# Designing a minibinder for a bacterial SUI1 domain-containing protein

Target sequence: MPANGKSGAVRVGRETRGRRGKGVTVITGLPLSAVEIKNLARQFKQKCGSGGTVRDGVIEIQGDHRDMLVELLTAMGWSAKRSGG

Starting binder: GPPLPGETEEEREERRLRRELRKILKKKMKIQREIYKIMKENPGAVSKEEAKLIIKTAYKVMDEMDLVGDLPETEEERQLHWDMGYMMQDLRRQ

Here is the predicted structure of the unmutated complex.
């Protein structure tokens, strides 16, 4: 039986990047396969109504969606926190 | 490309069709980016309603690309997704 792989802390942070000055919500620490991460990123883009990409196991969603994404990840069973400076 | 180990002819054809669809979607994303560039260079070239349709189309193409794309994404594909997202965000602010 596969164990639930939702242990460990998932971090939801913000980076200020790009030519247009808008921030990016960054999700790190996902203990998931590349396929699972891409599928999750697609769901988050839909929920946030935003663009985004996956890079090296990191989900990047344009805009500041930290609170919504922490809530979604927690509802999915992950221990998710806003990453703080 | 060559068939994968154990791949049926039907599976090989499906893989080929997905790659072709991916190429078409990538081309559509590039066209959307060019339309955006033209709009930025020519204020007033499209109406507010036309801009909303462009945003809706861009989102649909991006979502379809996510469904059929192979993993991992190429750097070009990642850049296109990124550019499309900023385009939609910028157009919404108008």

All structures and changes in binding described here are computed predictions, not measurements.

## Design 1

The starting binder, our first reference, has no reliable placement on the target. Do Y36I in its first helix and Y59W in its second compromise binding?

Prediction: Yes, binding is compromised. The placement stays uncertain, and neither change can be blamed individually.

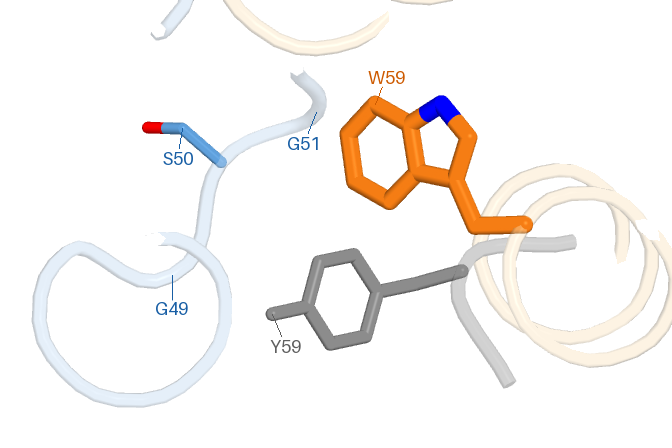
Y59W near target G49, S50 and G51, with the old binder overlaid on the new pose (old side chain gray, new orange, target residues blue). Throughout, dashed lines are the polar contacts of just the one model drawn; the text counts only contacts that most of the models share.

## Design 2

What happens to binding with L71V in a binder loop and R92Y in helix 3, where neither old residue has established contacts?

Prediction: It likely goes down. There is no dependable docked structure to explain why.

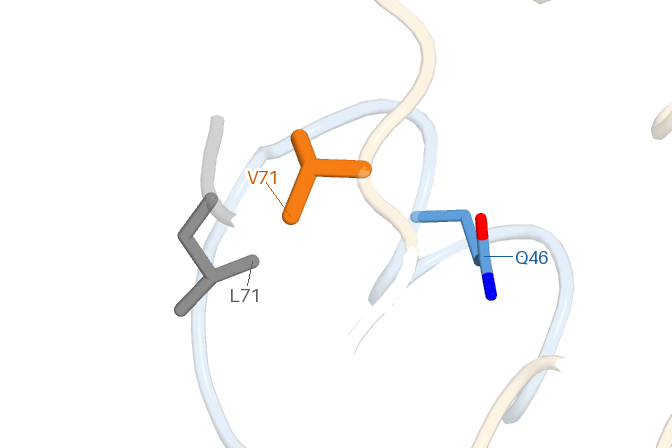
L71V near target Q46, with the old binder overlaid on the new pose.

## Design 3

Would R92L alone, replacing an arginine whose partners are unknown, improve on the reference?

Prediction: No, it is a lateral move. Trading the charge for a hydrophobic side chain leaves the docking unresolved.

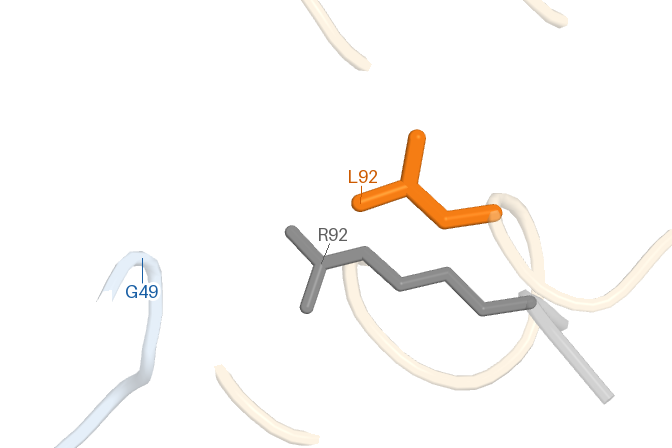
R92L near target G49.

## Design 4

Binder L67 in helix 2 and G85 in helix 3 also lack known partners. Could you say whether L67Y with G85S is favourable?

Prediction: No, the pair is unfavourable. The binder still has no settled position, so the cause is unclear.

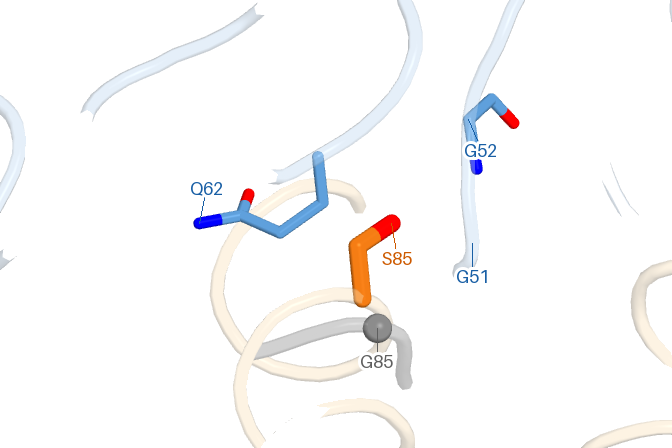
G85S near target G51, G52 and Q62.

## Design 5

E75W and R78Y put aromatic rings in place of charges on binder helix 3, whose contacts are still undefined. Does this compromise binding?

Prediction: Yes, binding suffers. No trustworthy interface emerges to suggest a reason.

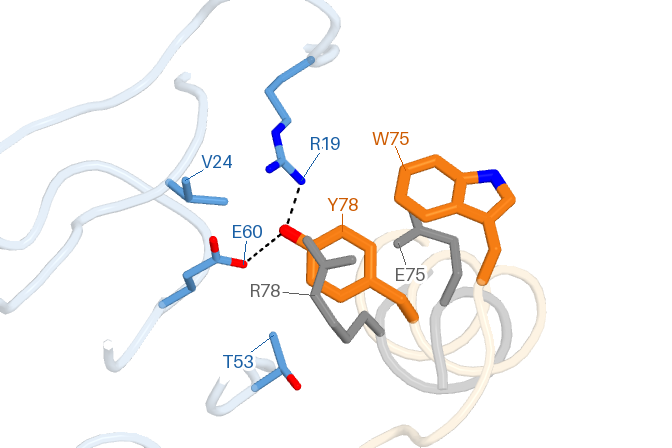
R78Y and E75W near target R19, V24, T53 and E60, with the old binder overlaid on the new pose.

## Design 6

Binder Q32, in helix 1, has no assigned contacts. What does Q32M do to binding?

Prediction: It likely stays put, and where the binder sits remains uncertain.

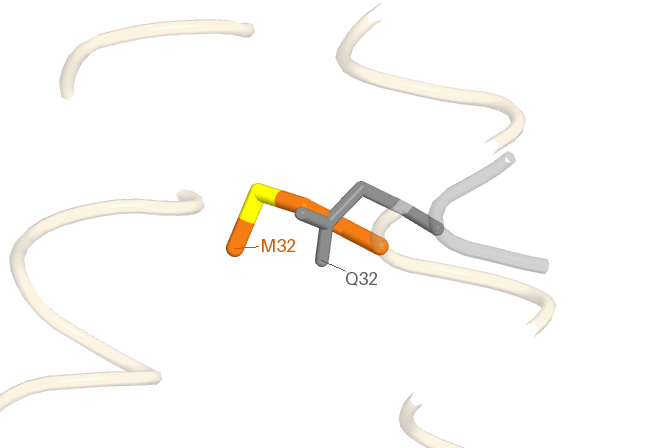
Q32M, with no target residue close enough to draw.

## Design 7

Would D66W, replacing a helix 2 aspartate with no established partners, improve on the reference?

Prediction: Yes, it is an improvement and becomes the reference. The binder now docks convincingly, with W66 lying against target K38, R42, T53 and V54. Its backbone hydrogen-bonds to K38, and it also bonds to that lysine's backbone. The broad indole ring probably anchors the binder by covering the nonpolar parts of these residues, which a short, charged aspartate does poorly.

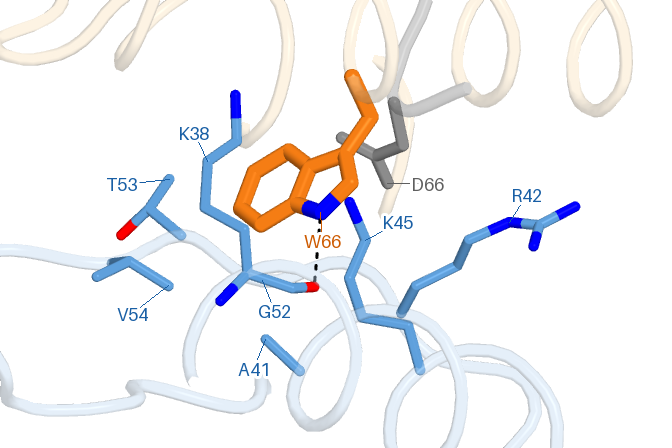
D66W among target K38, A41, R42, T53 and V54.

## Design 8

Next door, binder L67 rests against target R42. Is L67I a favourable change?

Prediction: It is neutral, and the reference keeps leucine. Isoleucine meets the same arginine, probably offering a similar hydrophobic surface.

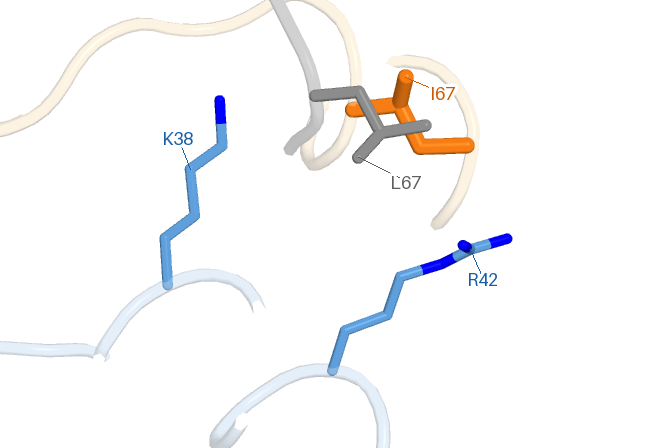
L67I beside target K38 and R42.

## Design 9

Binder Y86, in helix 3, lies against target K22 and Q62, and its backbone hydrogen-bonds to Q62. Does Y86E compromise binding?

Prediction: Yes, binding weakens, and the placement becomes uncertain again. Glutamate might seem a good match for lysine, but the ring's packing surface apparently matters more.

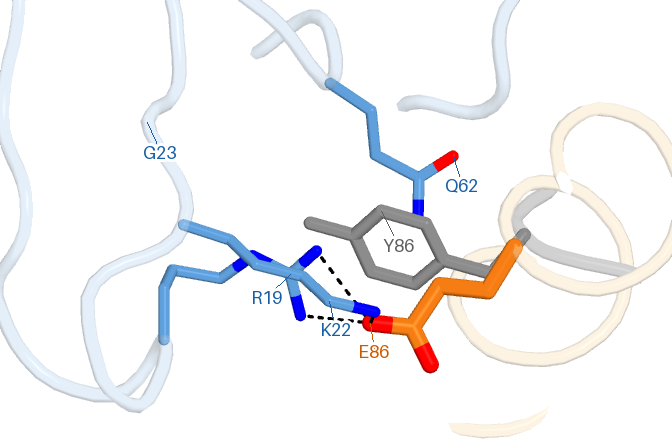
Y86E near target R19, K22, G23 and Q62.

## Design 10

Binder P72, in a loop, makes no lasting target contact, while H81 in helix 3 grazes target K45, G52 and T53. What happens to binding with P72D and H81Q?

Prediction: It likely goes up, and both changes enter the reference. D72 has no lasting contact either, and Q81 only brushes K45 and G52. Elsewhere, binder W66 gains packing against target A41, and binder L71 against target V35. The binder may be seating itself better, though neither change can take the credit alone.

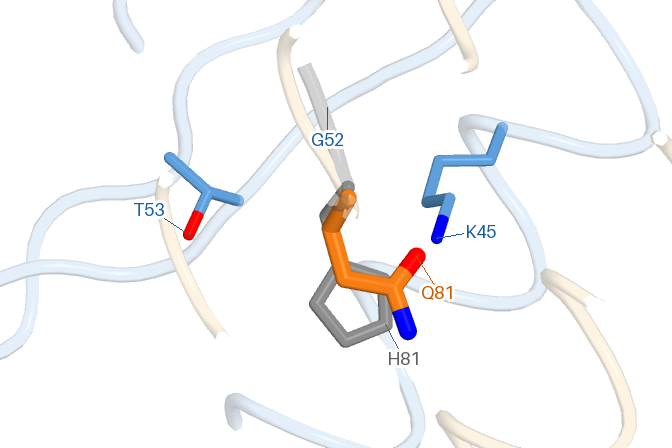
H81Q near target K45, G52 and T53.

## Design 11

Binder L67 still leans on target R42. Would swapping this reference for its L67I variant improve binding?

Prediction: Yes, this time it is an improvement, and I67 is carried forward. It too touches R42, so the contacts do not explain the gain. The worth of a change can depend on the surrounding sequence.

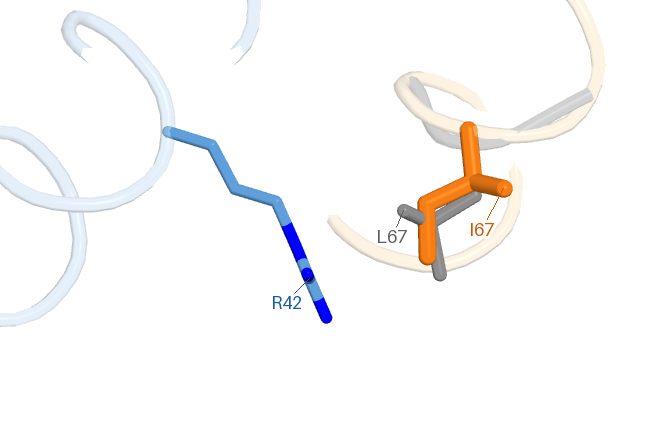
L67I beside target R42.

## Design 12

Binder Y59, in helix 2, hydrogen-bonds to the backbone of target G49. Could you say whether Y59W is favourable?

Prediction: Yes, it is favourable and joins the reference. W59 spreads across target K45, Q46, G49 and S50, and binder M62 now meets target G51. The wider packing seems to outweigh losing both the tyrosine's hydrogen bond and that between the backbone of binder D70 and target K38. Y59W was part of a setback in design 1, but there it came with Y36I, in a binder with no settled position.

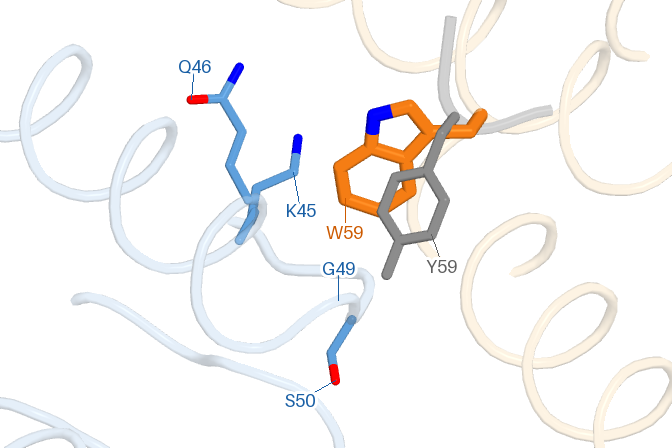
Y59W against target K45, Q46, G49 and S50.

## Design 13

Binder D63, in helix 2, forms a salt bridge with target R42. Does D63N compromise binding?

Prediction: Yes, it does. N63 only skims target R42 and Q46, and binder M62 loses contact with target G51. Asparagine is about the size of aspartate but neutral, which points to the lost charge as the cause.

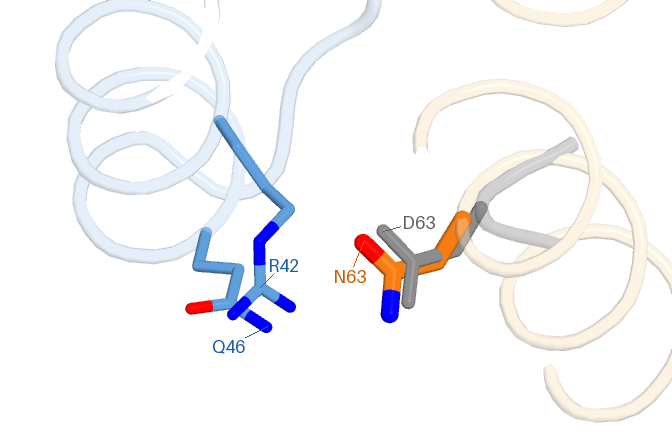
D63N near target R42 and Q46.

## Design 14

What happens to binding when D63I replaces that same partner of target R42?

Prediction: It likely falls sharply, and the binder can no longer be placed reliably. Isoleucine cannot form the salt bridge, and its branched, nonpolar side chain probably suits this polar spot even less than asparagine does.

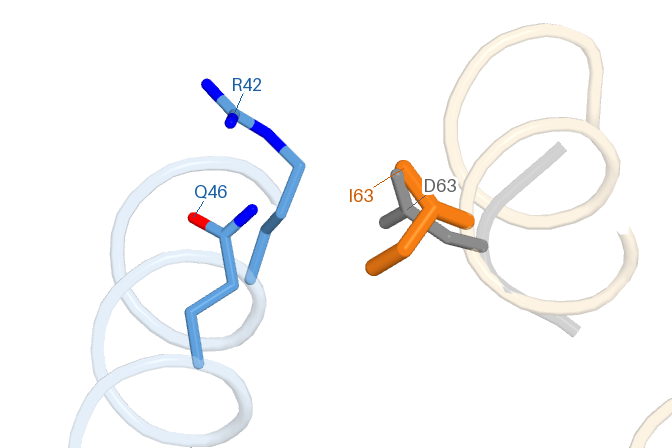
D63I near target R42 and Q46.

## Design 15

Binder E73, in a loop, makes only glancing contact with target K38. Would E73L improve on the reference?

Prediction: No, it is a large setback. L73 has no persistent target contact. Binder W59 trades target K45 and Q46 for G51, which binder M62 loses, while binder D63 gains packing against target R42 and a salt bridge with K45. The glutamate may help position the binder through longer-range attraction to this basic surface.

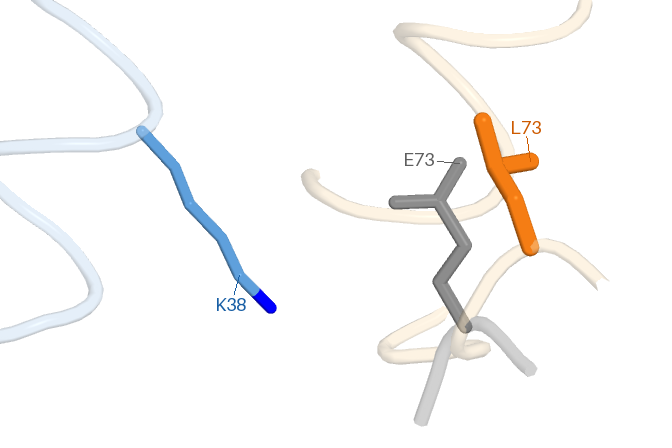
E73L near target K38.

## Design 16

Binder D63 pairs with target R42, and binder Y86 rests on target K22 and Q62. Is D63W with Y86S favourable?

Prediction: No, it is strongly unfavourable, and the docking becomes uncertain. Losing both the salt bridge and the tyrosine ring is a plausible cause, though their shares cannot be separated.

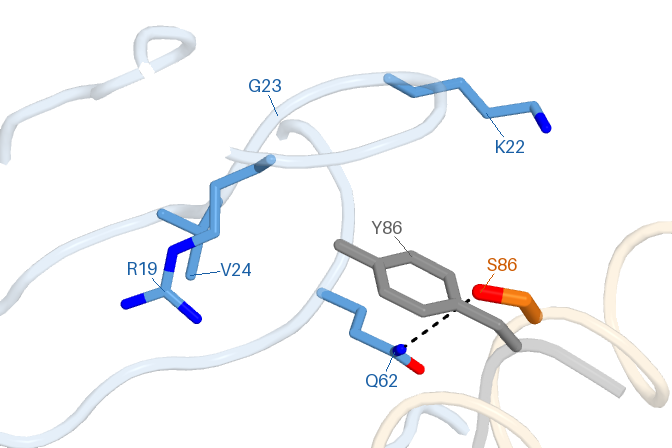
Y86S near target R19, K22, G23, V24 and Q62.

## What does this target want from a binder?

The best overall is design 12, which carries Y59W, D66W, L67I, P72D and H81Q. It has a well-defined modelled interface and is predicted to bind far better than the start.

Its sequence: GPPLPGETEEEREERRLRRELRKILKKKMKIQREIYKIMKENPGAVSKEEAKLIIKTAWKVMDEMWIVGDLDETEEERQLQWDMGYMMQDLRRQ

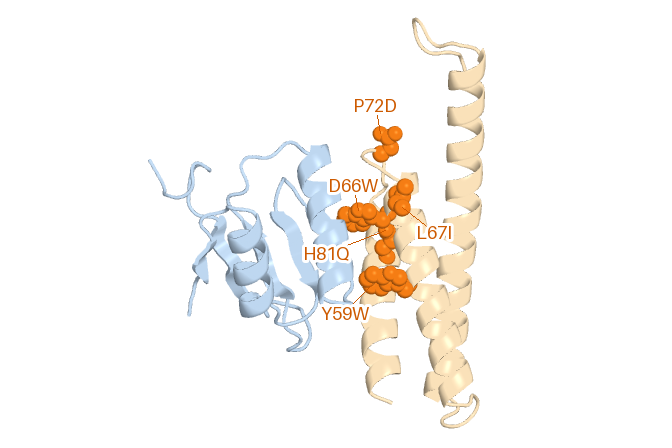
The whole final complex, with the target pale blue, the binder pale orange and side chains that differ from the start as orange spheres.

The predictions favour large aromatic rings and well-placed negative charge against the target's basic helix. On binder helix 2, that means tryptophan at 66 against target K38, A41, R42 and the nearby strand, tryptophan at 59 against target K45, Q46 and the following loop, and aspartate at 63 paired with target R42. Binder M62, I67 and L71 add hydrophobic packing. In the loop, glutamate is preferred to leucine at 73, and D72 is supported only together with Q81.

On binder helix 3, the predictions favour keeping tyrosine at 86 against target K22 and Q62. Binder W82 covers target V24, G52, T53, E60 and Q62, and binder E75 forms a salt bridge with target R55, though neither position is tested alone.

The changes to avoid are those that remove the charge at 63 or 73, or the ring at 86. Extra hydrophobic bulk is predicted to help at 59 and 66, but it is no substitute for the salt bridge at 63.